Engineer: The surface our minibinder covers is a stretch of helices and loops, with hydrophobic side chains among acidic ones, on a carrier domain-containing protein from Paenibacillus.

The target sequence is: MNAIKKLARMVGEVKEDASWELKLTPGTNLIDEVGLDSLQLIQLMLKVEEQFNVQMDFERFDYEHLQTARAFLGFLESLGAEVQLHA

The starting binder, 93 residues long, is: SEKETEEGFKKIKKYLEERAKEYAKDPDNIEKLKKYIKEALKKFGLKPEDFMLKFLLALYIKLRAKINLDPNNENLKKKAKIVERRIKKKLSQ

Predicted complex (target, then binder):
Amino acid sequence: MNAIKKLARMVGEVKEDASWELKLTPGTNLIDEVGLDSLQLIQLMLKVEEQFNVQMDFERFDYEHLQTARAFLGFLESLGAEVQLHA
Amino acid sequence: SEKETEEGFKKIKKYLEERAKEYAKDPDNIEKLKKYIKEALKKFGLKPEDFMLKFLLALYIKLRAKINLDPNNENLKKKAKIVERRIKKKLSQ
Repeated sequence: MNAIKKLARMVGEVKEDASWELKLTPGTNLIDEVGLDSLQLIQLMLKVEEQFNVQMDFERFDYEHLQTARAFLGFLESLGAEVQLHA
Repeated sequence: SEKETEEGFKKIKKYLEERAKEYAKDPDNIEKLKKYIKEALKKFGLKPEDFMLKFLLALYIKLRAKINLDPNNENLKKKAKIVERRIKKKLSQ
């Protein structure tokens, strides 16, 4: 499955708004557009650790990784996640 | 000063750890966690617009609550130390 679609599904689950599965793009800002708050981000991280089989690196994780879905997935890839952007 | 920052941070850490003991009694209560973060921001005059600070404070409470429930878990303690350093850095800005 495309990593953007996979992330979009998880975002929809966290937001309790399935429309995000279709609306999320690589350029979508997770804070300003999706509107994740700090607690929803924690929920998203738990899903991401399970679905991408990584452990979040809280030393390196920062606000810049939330500026686009692409940046977030790029961070996950740096942790060893398999990120396939073209399916 | 560095000394004043260190003392201010120690007070915030103590507060967060006490809230984590309360949170451990009902660890899925998101509303209680939201309340603790709001109170911490007010009590210590912290910037409510700093998303990363709020995230780190909430994460610290959750990690410390998990440690209270599983005190021999060294991975949780390591994660909590990392978050603690990040909070201290934010407070020195």

How do they meet?

Analyst: Binder helix 2 lies against target L39. Helix 3 covers a largely hydrophobic patch that includes target L41, I42, F58, F61 and Y63, and helix 4 meets the target loop from F58 to D62. All structures and binding effects here are computed, and would take experiments to confirm. Each mutation is made on the best design so far, the template.

Engineer: What does I30E do, in helix 2?

Analyst: It is predicted to improve binding and enters the template. Isoleucine rests against target L39, whereas glutamate only grazes L39 and Q43. A polar residue may suit this spot, but such faint contacts don't explain the gain.

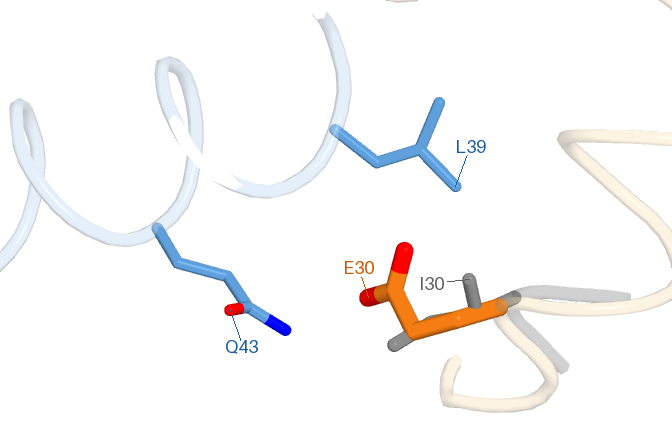
Close-up of I30E, with the old side chain in gray, the new one in orange, and target L39 and Q43 in blue. The close-ups each come from a single predicted structure, whose polar contacts are dashed; the description keeps to bonds found in a majority of the models.

Engineer: And V83F, in helix 4?

Analyst: That design underperforms in silico, so valine stays. Both residues touch target F58. Binder F55 and L59 even pick up contacts, so the cause of the setback is unclear.

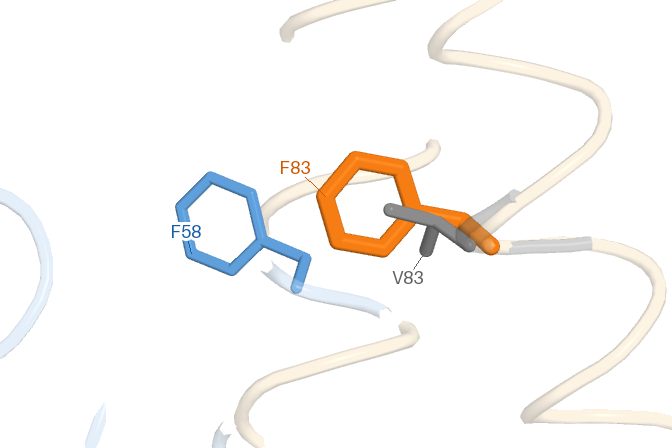
V83F beside target F58.

Engineer: How about L59F, in helix 3?

Analyst: It comes out behind in the prediction. Leucine touches target F58, and phenylalanine adds I42. However, binder F55 loses target M45 and F61, and binder V83 loses target F58, suggesting that the ring unsettles the surrounding packing.

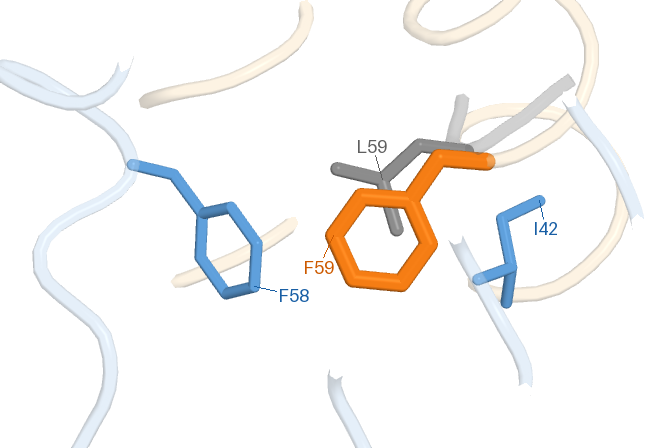
L59F with target I42 and F58.

Engineer: What happens with F51K, in the same helix?

Analyst: It is predicted to be strongly deleterious. Phenylalanine nestles among target I31, D37, S38, L41, Y63 and L66, while the lysine design cannot be placed reliably on the target. This mostly hydrophobic pocket probably accommodates a charge poorly.

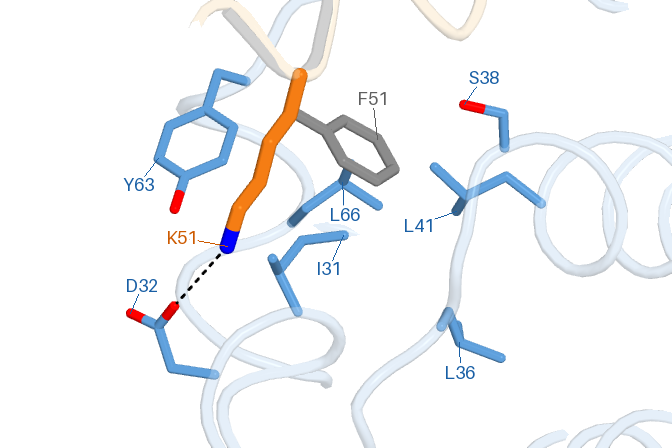
F51K among target I31, L41, Y63 and L66.

Engineer: And L59Y?

Analyst: It underperforms the template in silico. Tyrosine adds target I42 to leucine's contact with F58, and binder F55 also reaches F58. Those gains don't account for the result, though both aromatic replacements may be too bulky here.

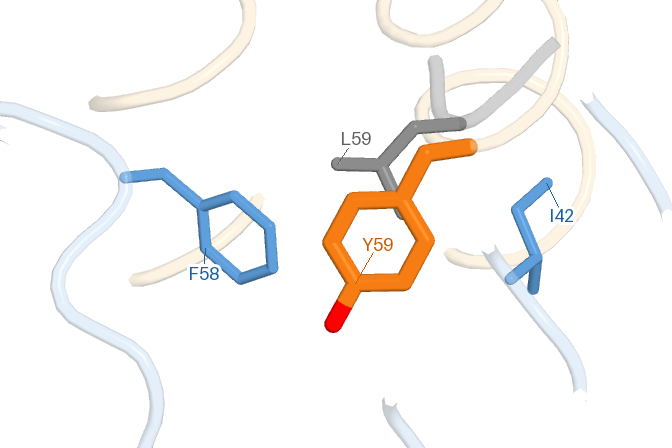
L59Y with target I42 and F58.

Engineer: What about K34R, in helix 2?

Analyst: This design comes out ahead in the prediction, and K34R joins I30E in the template. Like lysine, arginine leans on target L39, but it also forms a salt bridge with target D37. The charge is unchanged, so its longer reach and broad guanidinium group probably make the difference.

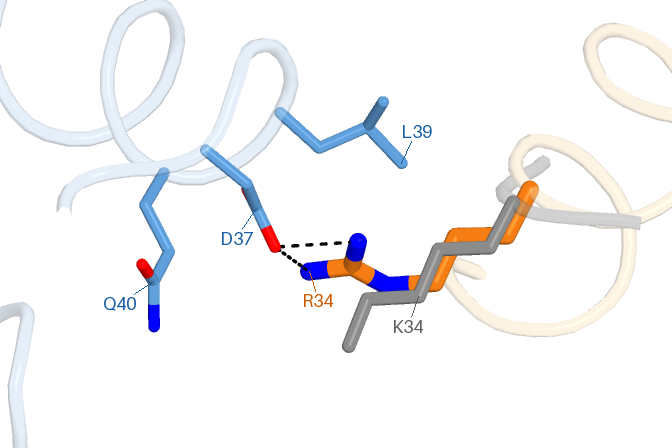
K34R near target D37, L39 and Q40.

Engineer: How does R86N fare, in helix 4?

Analyst: It is predicted to impair binding severely. Arginine hydrogen-bonds to the backbone of target F58 and F61 and pairs with the charge of D62. The short asparagine merely brushes target F58 and E59. Binder I82 also loses both of those residues, and binder F55 trades target F61 for F58, so the hold on this loop seems to loosen more widely.

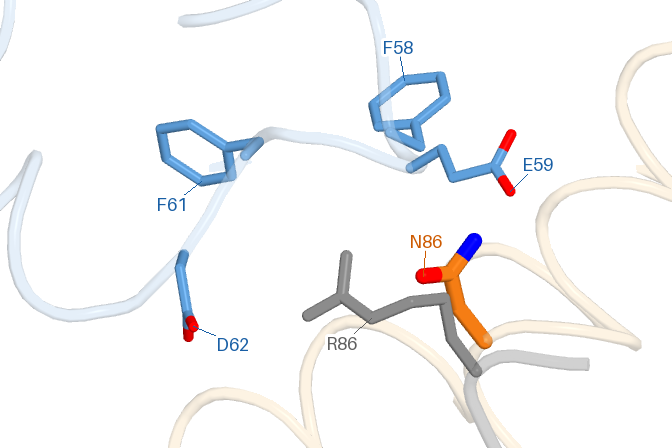
R86N beside target F58, E59, F61 and D62.

Engineer: And R86L?

Analyst: Leucine comes out behind arginine in the prediction. It lies against target F58 and E59, but its side chain cannot form hydrogen bonds or a salt bridge. Binder I82 and V83 lose target F58, which may add to the cost.

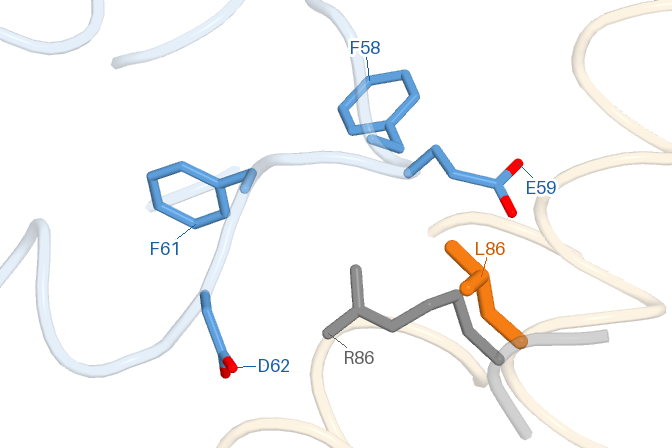
R86L beside target F58, E59, F61 and D62.

Engineer: Back in helix 2, what does R34L do?

Analyst: It is predicted to be deleterious, so arginine stays. Leucine keeps the contact with target L39 but gives up the salt bridge to D37. That supports the idea that the bridge is arginine's advantage.

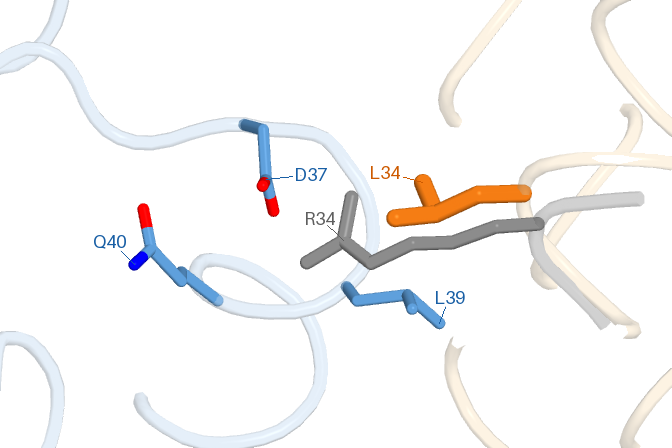
R34L near target D37, L39 and Q40.

Engineer: What about M52H, in helix 3?

Analyst: That design falls far behind in the prediction. Methionine sits against target F61, D62 and Y63 in the template, and with histidine no dependable binding arrangement emerges. The more polar ring may be a poor partner for those aromatic residues.

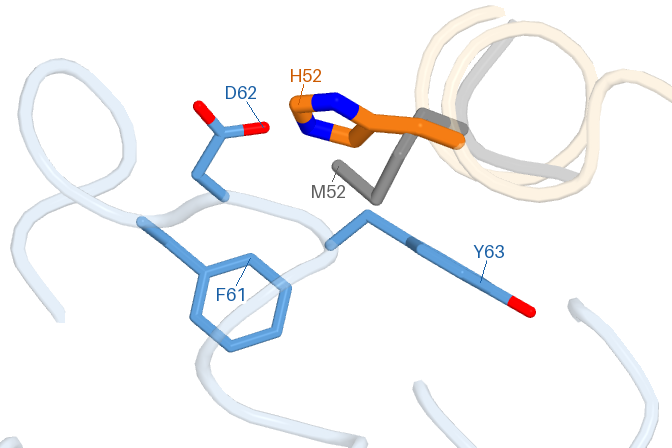
M52H with target F61, D62 and Y63.

Engineer: And L59E?

Analyst: It underperforms by a wide margin in silico. Leucine touches target F58, whereas the glutamate design's position on the target is uncertain. A carboxylate is probably costly to bury against a hydrophobic surface.

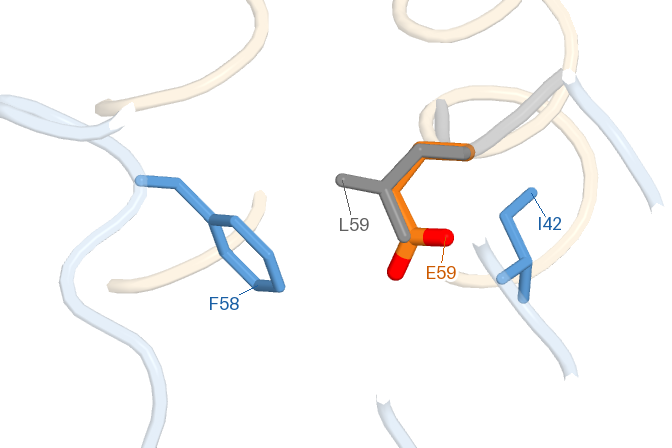
L59E laid onto the template's pose, with target I42 and F58.

Engineer: How does F55V do, a turn earlier in helix 3?

Analyst: It is predicted to impair binding. Phenylalanine spans target L41, I42, M45 and F61, with a backbone hydrogen bond to S38. Valine reaches only S38 and L41, and appears too small to cover the patch.

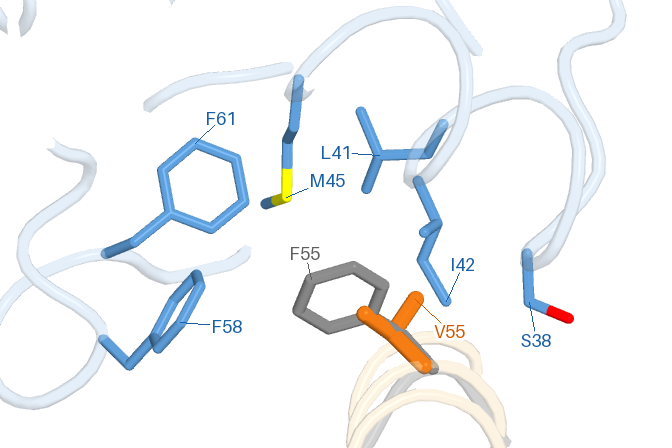
F55V among target S38, L41, I42, M45 and F61.

Engineer: What does M52F give?

Analyst: It is predicted to be neutral, and the template keeps methionine. Phenylalanine meets the same target residues, F61, D62 and Y63, so either hydrophobic side chain seems adequate. Binder K79 gains contact with target F58, and binder R86 a hydrogen bond to the backbone of target E59, without evident benefit.

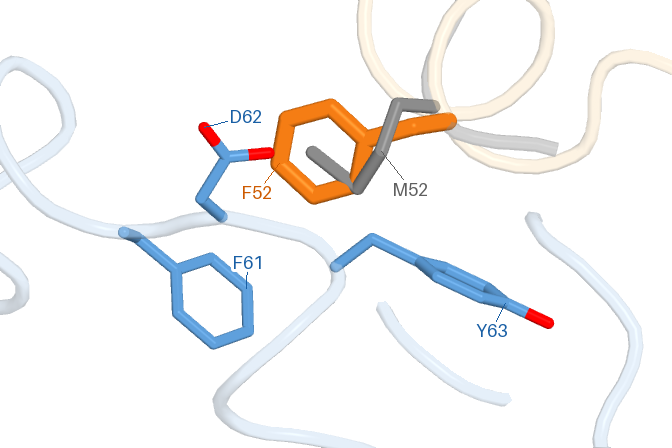
M52F with target F61, D62 and Y63.

Engineer: And L59A?

Analyst: Alanine is predicted to be highly deleterious. It removes most of the side chain that meets target F58, and the resulting complex is too uncertain to read. Since smaller, charged and aromatic replacements all trail leucine, I infer that both size and hydrophobicity matter here.

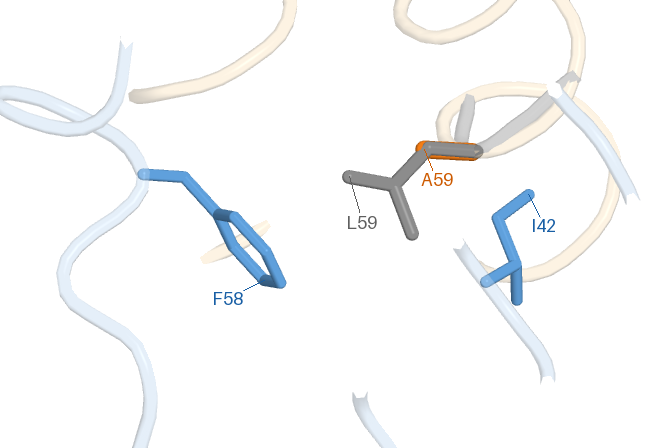
L59A laid onto the template's pose, with target I42 and F58.

Engineer: What about F51A?

Analyst: It comes out behind in the prediction. Phenylalanine contacts target I31, D37, S38, L41, Y63 and L66. Alanine retains only I31 and loses a backbone hydrogen bond to S38, presumably leaving the pocket underfilled.

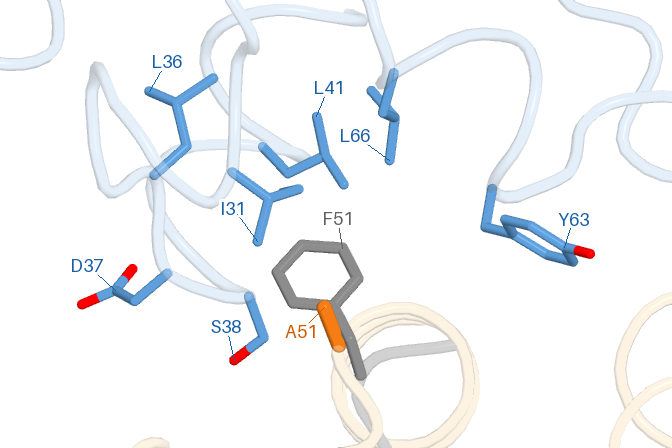
F51A among target I31, S38, L41, Y63 and L66.

Engineer: How does K62F fare, further along helix 3?

Analyst: It outperforms the template in silico and is carried forward with I30E and K34R. Lysine touches target I42, while phenylalanine covers both I42 and L46, plausibly extending the hydrophobic interface. Binder L59 gains target I42, binder K79 gains target F58, and binder K54 forms a backbone hydrogen bond to target S38. Meanwhile, binder L33 and F51 stop packing against target L39 and S38, respectively.

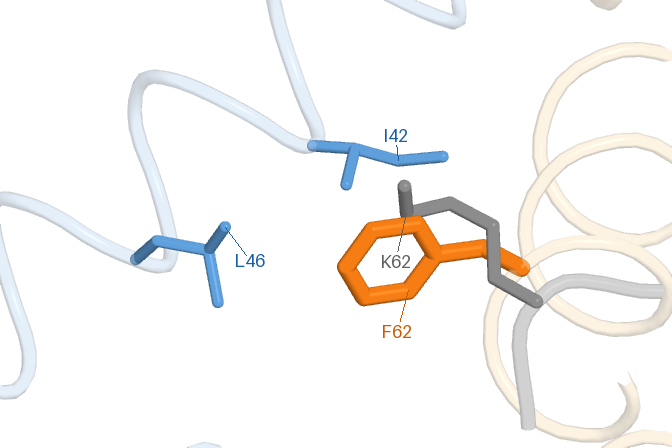
K62F beside target I42 and L46.

Engineer: And E30D, in helix 2?

Analyst: The two designs come out level in the prediction, so glutamate stays. In this template it rests on target L39 and hydrogen-bonds to Q43. Aspartate does both despite being shorter, which probably explains the tie.

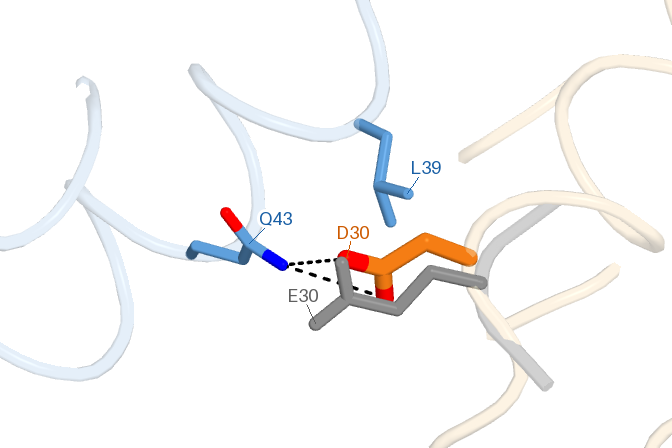
E30D near target L39 and Q43.

Engineer: What happens with R86Q, in helix 4?

Analyst: It is predicted to be neutral, and arginine is retained. Glutamine lies against target E59, without arginine's backbone hydrogen bonds or salt bridge. Binder M52 gains target F61, while binder K54 and K79 lose their contacts. Arginine's bonds therefore look dispensable here. A long polar side chain may suffice, but this template also carries K62F, which the asparagine and leucine designs lack.

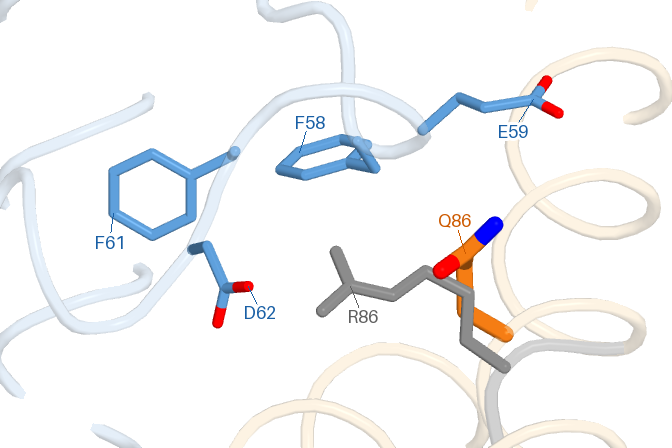
R86Q beside target F58, E59, F61 and D62.

Engineer: And N75K, in the same helix?

Analyst: It performs on a par with the template in silico and is not kept. Asparagine hydrogen-bonds to target Q55, which lysine hardly reaches. Binder K54 loses its bond to target S38, while binder R86 gains one to the backbone of target E59. These changes may be minor or may cancel out.

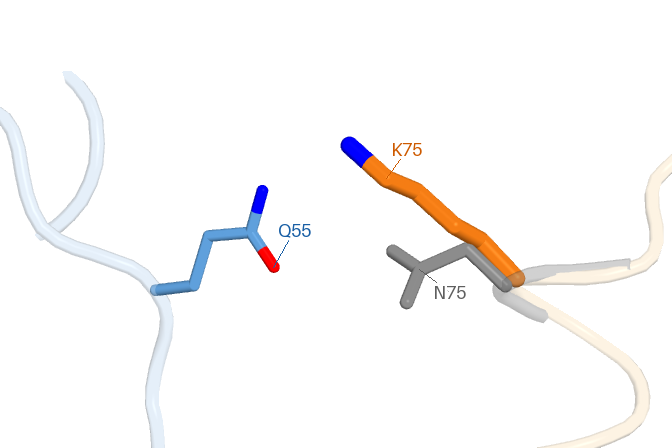
N75K near target Q55.

Engineer: Which design is best overall?

Analyst: The one combining I30E, K34R and K62F, which comes out far ahead of the starting binder in the prediction and has a confidently modelled interface.

Its sequence is: SEKETEEGFKKIKKYLEERAKEYAKDPDNEEKLRKYIKEALKKFGLKPEDFMLKFLLALYIFLRAKINLDPNNENLKKKAKIVERRIKKKLSQ

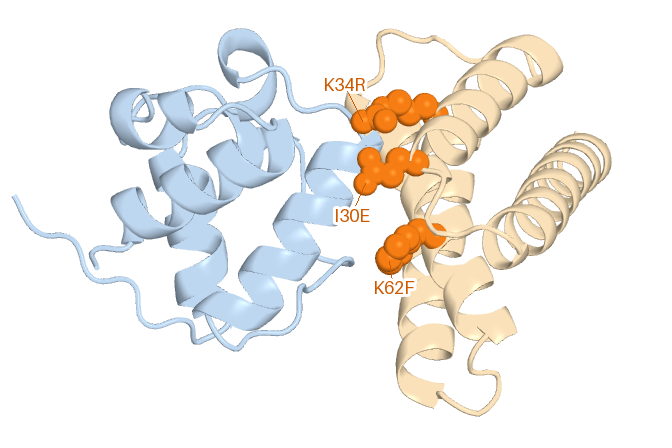
The whole final complex, with the target in pale blue, the binder in pale orange, and the side chains from I30E, K34R and K62F as orange spheres.

Engineer: So what does this target want from a binder?

Analyst: The predictions favor a well-fitted hydrophobic face on binder helix 3. That means F51 in the pocket lined by target I31, L41, Y63 and L66, and binder F55 across target L41, I42, M45 and F61. Binder position 52 takes methionine or phenylalanine beside target Y63, position 59 prefers leucine against target I42 and F58, and position 62 prefers phenylalanine to lysine over target I42 and L46.

Around that face, they favor an acidic residue at binder position 30 near target Q43, and arginine at binder position 34 to pair with target D37. On the binder's helix 4, position 86 does well with arginine or, at least alongside K62F, glutamine.

They disfavor shrinking binder F51, F55 or L59, putting lysine at 51 or glutamate at 59, and using histidine at 52, leucine at 34, or asparagine or leucine at 86. Aromatic rings at 59 and phenylalanine at 83 also underperform in silico despite making new contacts, so extra bulk seems to help only where the surface can accommodate it.